# Mutating a nanobody against an AraC/XylS-type protein

The target is an HTH araC/xylS-type domain-containing protein from Gammaproteobacteria, and the sequence used here may be just one domain of it.

Target sequence: MNQYDTILALLGWIESNLTKRLTIERVSDKSGYTKFHLQRMFKSVTGRSICAYIRGRQLSMAAMELRMTKRPIIDIAAAWHFDSQQSFTRAFKKQFGYTPARYRKSDDWELEGMEIPLYLVSVDVAACISK

Starting nanobody: QVQLQESGGGLVQAGGSLRLSCAASGSISSFLFMGWYRQAPGKEREFVAAIFANGYTLYADSVKGRFTISRDNAKNTVYLQMNSLKPEDTAVYYCAVPDLTRSARFYWGQGTQVTVSS

Here is the predicted structure of the unmutated complex.
Amino acid sequence: MNQYDTILALLGWIESNLTKRLTIERVSDKSGYTKFHLQRMFKSVTGRSICAYIRGRQLSMAAMELRMTKRPIIDIAAAWHFDSQQSFTRAFKKQFGYTPARYRKSDDWELEGMEIPLYLVSVDVAACISK
Amino acid sequence: QVQLQESGGGLVQAGGSLRLSCAASGSISSFLFMGWYRQAPGKEREFVAAIFANGYTLYADSVKGRFTISRDNAKNTVYLQMNSLKPEDTAVYYCAVPDLTRSARFYWGQGTQVTVSS
């Protein structure tokens, strides 16, 4: 299996496991590569570190939950494995430009800062990277 | 452009069940999520349920445990199974898909009426 196919399979697995506490150890074990080699391969193919990708996707799922439900922000933060509402708010604002509370109150569905699963666009992303 | 077509609405007595369908013009596995919203007369449109590409589901508190969202990728259709219906569930139900190419926009269906009588 070439490097590209390995990362595509991993992206699918990561997406199916976003609700879990994903550590580099668990991702490395799934891939069959050492943490060092895996992180280099992942960044080479995707342009991003594994941890940054996972956090970006988890924050994007939290953004959907904020807009779709009235679930307390502290509960959403806990569901996505943030140690506190404060740490969640900091990370969310860095990615979306708004606090979770402000993002929730928006009348319009805002997609700025939304990171989509790379496996959904893997053909186009791979083509851009390879060329 | 995504076209959405809802069906399955109707009149039902309290305690009854209905199953709504939403057929999409494109592959639903390529959408970030598909959702159901509802709007009762004189009220704001509110979220009901969503199903994401990865299979994750979300429900409004008012319907949790009574409604189930599911999908059939082969038919490009999302379903909303509504059980234990209450008069307060009476609304026009809309299917929605986010427009990832345009900020803060959804594609909406035309809606299907659900009426729950006492």
């Amino acid at each position: 299996m070439n490097q590209y196919d390995t990362i595509l399979a991993l992206l699918g697995w990561i997406e199916s496991n976003l609700t879990k506490r994903l550590t580099i150890e668990r991702v490395s074990d799934k891939s069959g590569y050492t943490k060092f080699h895996l992180q280099r391969m992942f960044k080479s193919v995707t342009g991003r570190s594994i941890c940054a990708y996972i956090r970006g996707r988890q924050l994007s799922m939290a953004a959907m939950e904020l807009r779709m439900t009235k679930r307390p922000i502290i509960d959403i933060a806990a569901a996505w494995h943030f140690d506190s509402q404060q740490s969640f708010t900091r990370a969310f604002k860095k990615q979306f430009g708004y606090t979770p509370a402000r993002y929730r109150k928006s009348d319009d569905w805002e997609l700025e800062g939304m990171e989509i699963p790379l496996y959904l666009v893997s053909v186009d992303v791979a083509a851009c990277i390879s060329k | 452009q995504v076209q959405l077509q809802e069906s399955g609405g109707g009149l039902v007595q309290a305690g009854g069940s209905l199953r709504l369908s939403c057929a999409a013009s494109g592959s639903i596995s390529s959408f970030l999520f598909m959702g159901w919203y509802r709007q009762a007369p004189g009220k704001e449109r509110e979220f009901v349920a969503a199903i994401f590409a990865n299979g994750y589901t979300l429900y409004a508190d008012s319907v949790k445990g009574r409604f189930t969202i599911s999908r059939d990728n082969a038919k490009n259709t999302v379903y909303l199974q509504m059980n234990s219906l209450k008069p307060e569930d009476t609304a026009v139900y809309y299917c929605a898909v986010p427009d990832l190419t345009r900020s803060a926009r959804f594609y909406w269906g035309q809606g299907t009426q659900v009426t729950v009588s006492s």

The site combines helical residues, including E15, M61, M64, M68, W80 and L120, with a loop bearing W109, M114, I116 and P117. At the start, the nanobody's L32, F33, F47, F52, Y56 and L58 cover the site's methionines, while its CDR3 meets W109. Numbering runs sequentially along each chain.

All structures and binding outcomes here are computed predictions, with no assay behind them. Each design is made from the best one so far, called the reference, and compared with it. Mutations are always in the nanobody.

## 1. A53→I

In CDR2, A53→I performs about level with the reference in silico. Alanine only grazes the target's Y119 and L120, whereas isoleucine rests against L120. The added hydrophobic contact brings no evident benefit, so alanine stays.

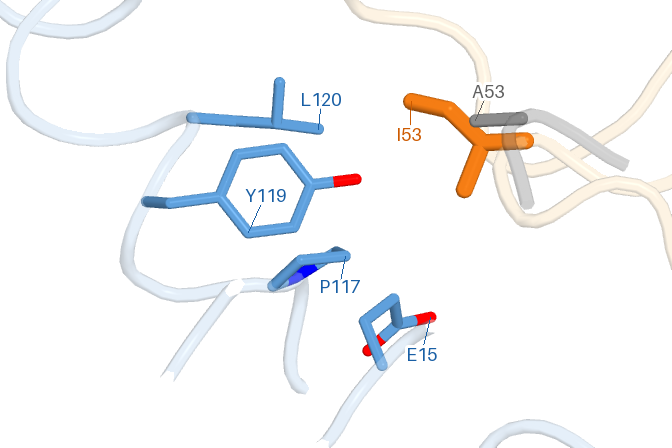
A53→I, with the old side chain in gray, the new one in orange and target residues E15, P117, Y119 and L120 in blue. Dashes in these pictures mark polar contacts in a single prediction; some don't hold up in repeat predictions, and the text doesn't count them.

## 2. S30→N and L32→F

Together, the CDR1 mutations S30→N and L32→F outperform the reference in silico, and both are kept. Position 30 still only brushes the target's L120. F32 retains leucine's contacts with target M64 and M114 and also reaches I116 and P117, while the nanobody's P98 gains contact with W109. The broader ring is a plausible cause, but this design cannot separate the mutations.

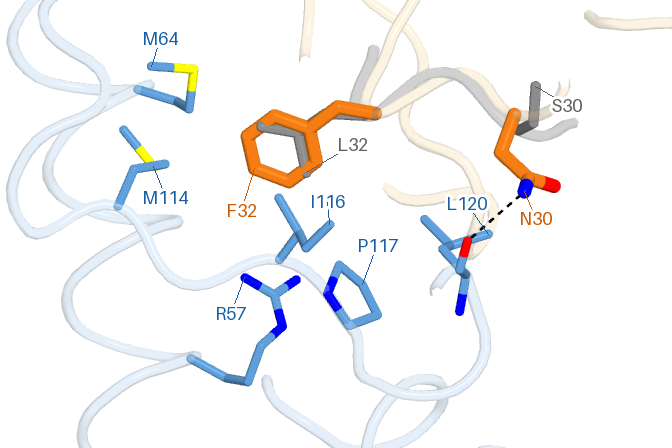
S30→N and L32→F beside target residues M64, M114, I116, P117 and L120.

## 3. A104→L

The CDR3 mutation A104→L underperforms in silico and is dropped. Alanine touches the target's D108 and forms a main-chain hydrogen bond with the backbone of W109. Leucine instead lies against W109, L111 and M114, and the nanobody's P98 loses W109. Extra bulk may prevent the backbones from pairing.

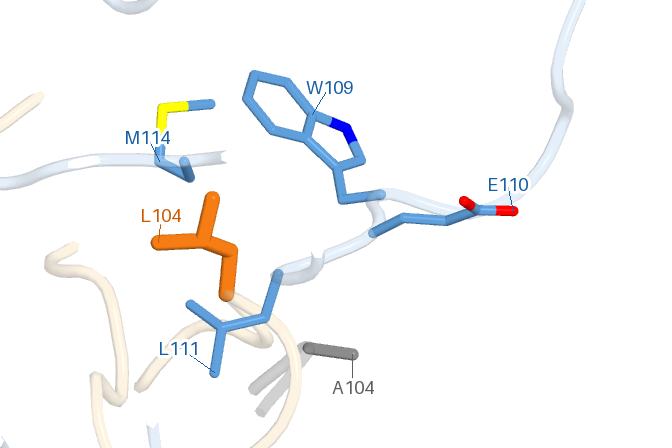
A104→L near target W109, L111 and M114, with the old nanobody laid onto the new pose.

## 4. L100→V

With L100→V in CDR3, the design underperforms in silico, so leucine remains. Leucine sits against the target's I116, which the shorter valine scarcely reaches. The nanobody's P98 and A104 also lose their contacts, including the backbone bond to W109, suggesting that leucine helps position CDR3.

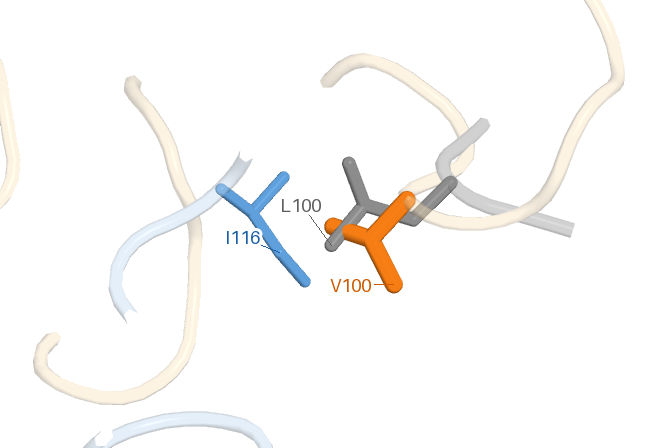
L100→V next to target I116.

## 5. F32→M

F32→M in CDR1 underperforms by a wide margin in silico and is discarded. Phenylalanine spans the target's M64, M114, I116 and P117, but methionine holds only I116, and the nanobody's P98 parts from W109. A flexible hydrophobic chain seems a poor substitute for a flat ring here.

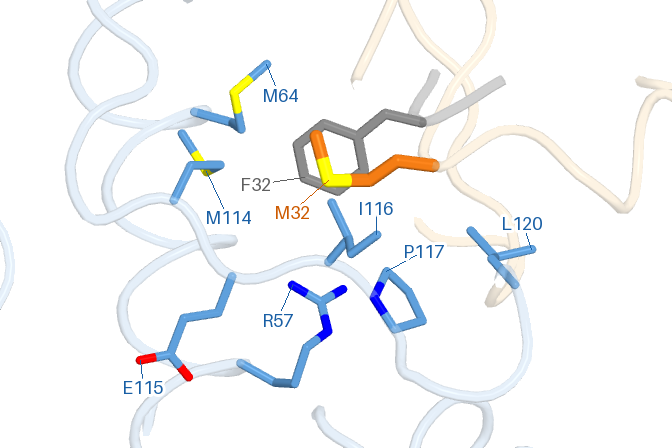
F32→M among target residues M64, M114, I116 and P117.

## 6. N54→D

The design carrying N54→D in CDR2 greatly underperforms in silico, leaving the reference unchanged. Asparagine touches and hydrogen-bonds to the target's E15. The variant cannot be placed reliably, so its contacts are unknown. Aspartate lacks the amide's hydrogen-bond donor, and its negative charge would probably repel the glutamate.

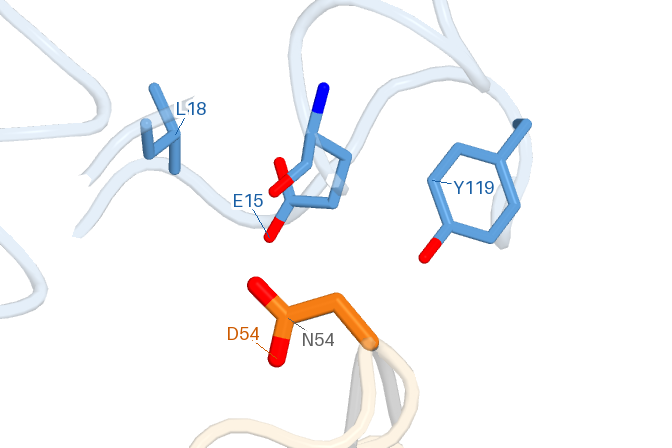
N54→D near target E15, L18 and Y119, with the variant laid onto the earlier design's pose.

## 7. A53→S

A53→S in CDR2 outperforms the reference in silico and is carried forward. In the reference, alanine lies against the target's L120. Serine only skims P117, Y119 and L120, and the nanobody's A104 loses contact with D108. A small polar group may suit this spot, but the contacts do not explain the gain.

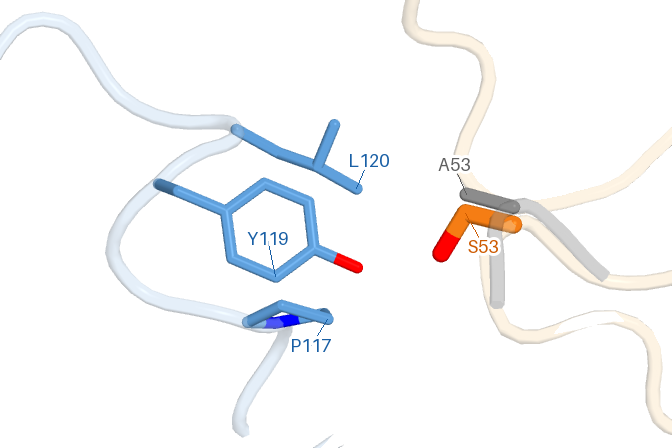
A53→S alongside target P117, Y119 and L120.

## 8. A104→L

Repeated with S53 in place, A104→L again underperforms in silico and is not kept. Leucine trades alanine's backbone hydrogen bond to the target's W109 for packing against that residue. Nonpolar contact apparently fails to compensate CDR3 for the lost bond.

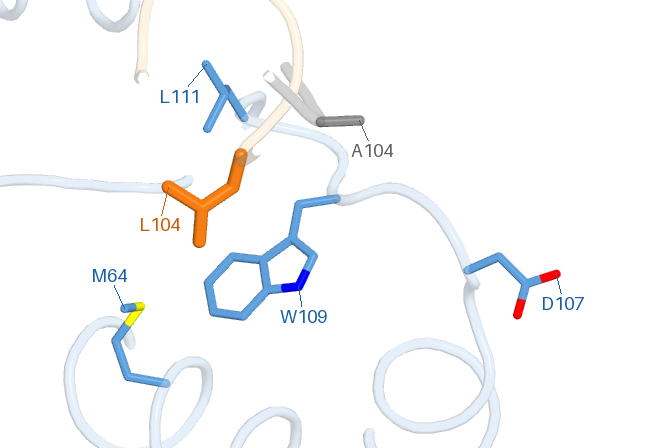
A104→L with target residues M64, D107, W109 and L111.

## 9. N30→M

Introducing N30→M into CDR1 gives a design that outperforms in silico and becomes the reference. Asparagine hardly meets the target's L120, whereas methionine settles against it. A long nonpolar chain is a natural partner for leucine, which may explain a gain that comes despite the nanobody's Y56 losing a hydrogen bond to E65.

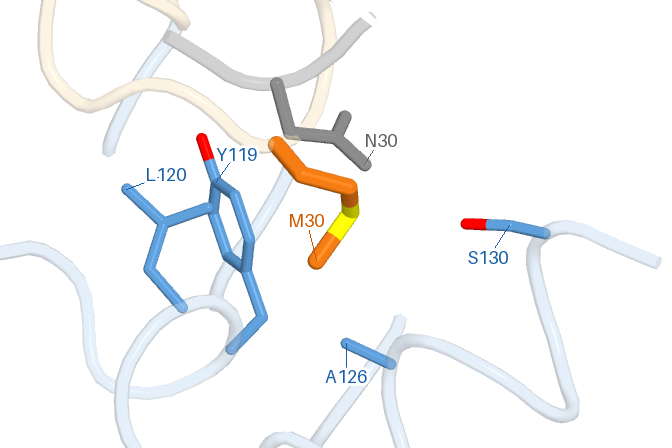
N30→M near target Y119, L120, A126 and S130.

## 10. F32→L

The CDR1 reversion F32→L underperforms heavily in silico, so phenylalanine stays. The ring contacts the target's M64, W109, M114, I116 and P117, while leucine keeps only M64. In CDR3, P98 loses target W109 and F106 loses D108. This design isolates position 32 and supports the idea that its ring bridges the target's helix and loop.

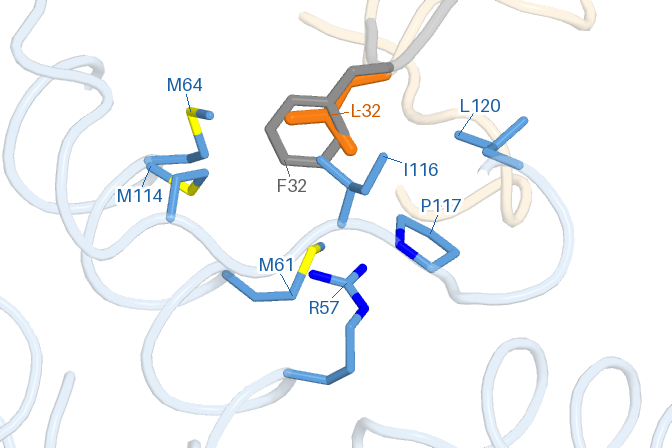
F32→L amid target residues M64, M114, I116 and P117.

## 11. A104→L

On the reference containing M30, A104→L underperforms in silico once more and is set aside. Alanine touches the target's D107 and pairs with the backbone of W109, while leucine instead presses against W109 and L111. Elsewhere in CDR3, P98 and F106 lose contacts, and S103 loses its hydrogen bond to the backbone of target L111. Loss of the W109 backbone bond is common to every A104→L design, making it the likeliest cause.

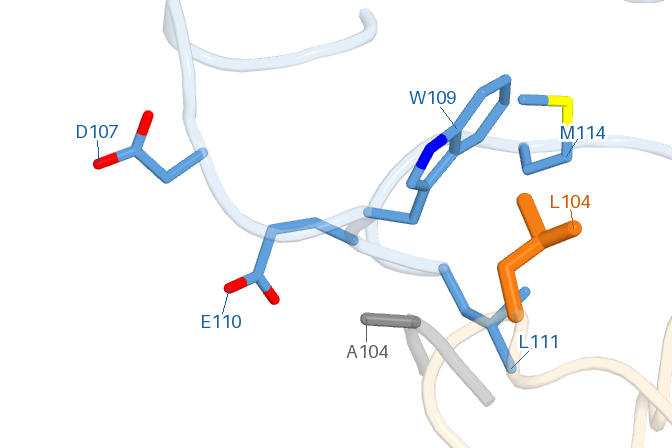
A104→L beside target D107, W109, E110, L111 and M114.

## 12. Y56→R

In silico, the CDR2 mutation Y56→R severely underperforms, and tyrosine is retained. Its ring lies against the target's T19, M61 and W80. No dependable arrangement emerges for the arginine variant, but a flexible, charged side chain plausibly fits this largely nonpolar patch poorly.

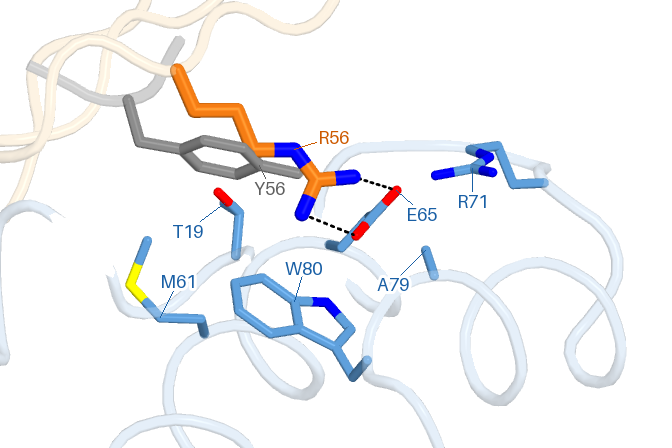
Y56→R with target residues T19, M61, E65 and W80.

## 13. P98→G

P98→G in CDR3 underperforms sharply in silico and is rejected. Proline leans on the target's W109, whereas glycine makes no lasting contact. The nanobody's F32 loses I116 and its L58 loses M64 and M68, although framework F47 gains T69. Removing proline's ring probably costs both packing surface and loop rigidity.

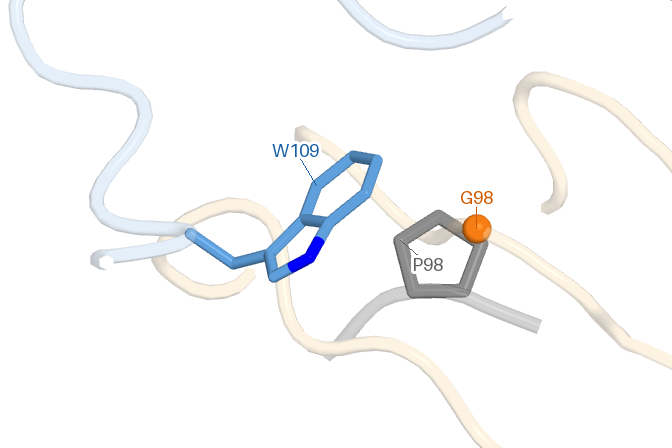
P98→G next to target W109.

## 14. F31→R

With F31→R in CDR1, the design greatly underperforms in silico, and the reference stands. Phenylalanine only brushes the target's L120, and the variant's placement is too uncertain to interpret. Direct contacts do not explain so large a loss, though F31 may support the shape of CDR1.

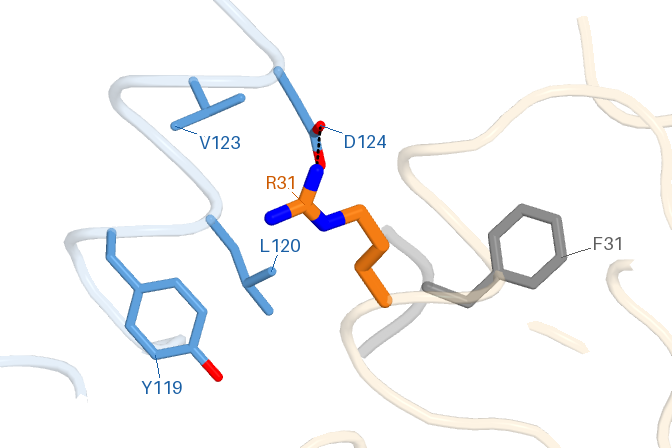
F31→R near target Y119, L120, V123 and D124.

## 15. P98→L

The CDR3 mutation P98→L underperforms by a large margin in silico, so proline stays. Leucine gives up proline's contact with the target's W109 and merely grazes M64. The nanobody shifts, its L58 leaves M64, and its S103 and A104 lose their hydrogen bonds to the target loop. Since smaller and larger residues both fare badly, proline's constrained backbone is probably important.

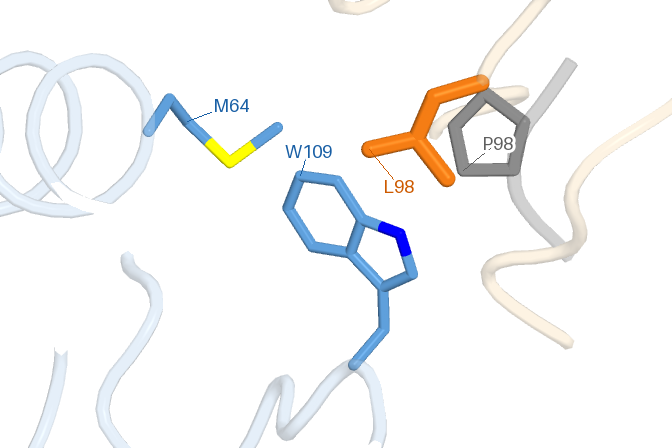
P98→L with target M64 and W109.

## 16. D99→E

D99→E in CDR3 strongly underperforms in silico and is not adopted. Aspartate's backbone hydrogen-bonds to the target's W109, while glutamate has no persistent contact. The nanobody's L58 and P98 lose contacts and S103 loses its bond to L111, although F32 gains M61 and A104 gains packing with W109. The charge is unchanged, so the added length may disturb the conformation of CDR3.

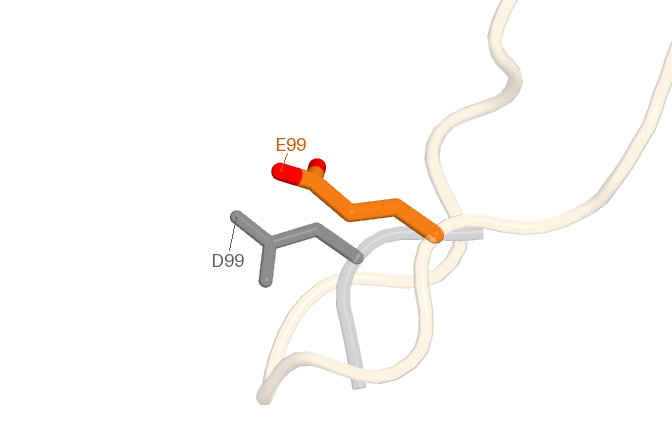
D99→E, with no target residue close enough to be drawn.

## 17. F52→S

The design with F52→S in CDR2 underperforms drastically in silico and is discarded. Phenylalanine covers the target's M61, M64 and M68, while serine scarcely reaches M61. The nanobody repositions, bringing its F33 onto M61 and Y37 onto M68, but pulling M30 off L120 and L58 off M64 and M68. The ring appears to anchor the nanobody on the methionines.

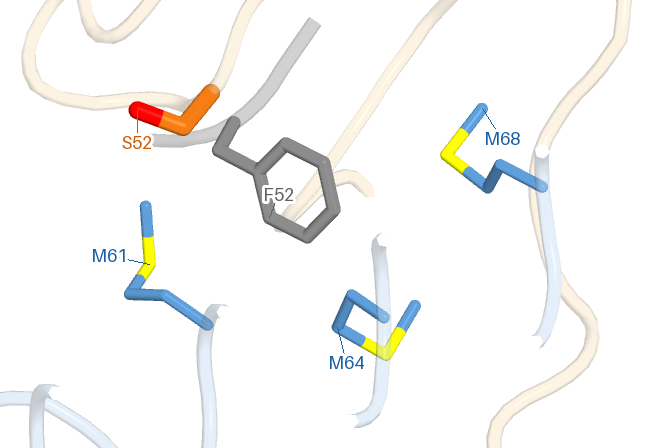
F52→S facing target M61, M64 and M68.

## The resulting design

The best design overall is design 9, which carries S30→M, L32→F and A53→S relative to the start. It far outperforms the starting nanobody in silico, and its interface is predicted with moderate confidence.

Final nanobody: QVQLQESGGGLVQAGGSLRLSCAASGSISMFFFMGWYRQAPGKEREFVAAIFSNGYTLYADSVKGRFTISRDNAKNTVYLQMNSLKPEDTAVYYCAVPDLTRSARFYWGQGTQVTVSS

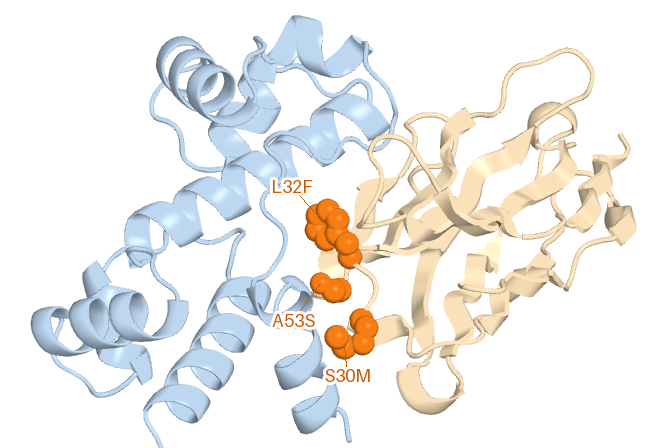
The whole final complex, with the target in pale blue, the nanobody in pale orange and side chains that differ from the start as orange spheres.

## What this target wants from a binder

The predictions favor broad hydrophobic cover of the target's M61, M64 and M68, supplied by the nanobody's F33, F47, A50, F52, Y56 and L58. They also favor phenylalanine at 32 to bridge helix and loop, methionine at 30 to reach target L120, and a neutral hydrogen-bond donor at 54 facing E15. Serine is preferred at 53 and phenylalanine at 31, for reasons the contacts leave open.

Along the target's W109 loop, the predictions favor preserving the geometry of CDR3: proline at 98, aspartate at 99, leucine at 100 to reach I116, and a small alanine at 104 that permits backbone pairing.

The changes they disfavor are removing the ring at 32 or 52, placing a negative charge opposite E15, introducing arginine at 31 or 56, and adding hydrophobic bulk at the expense of a backbone hydrogen bond.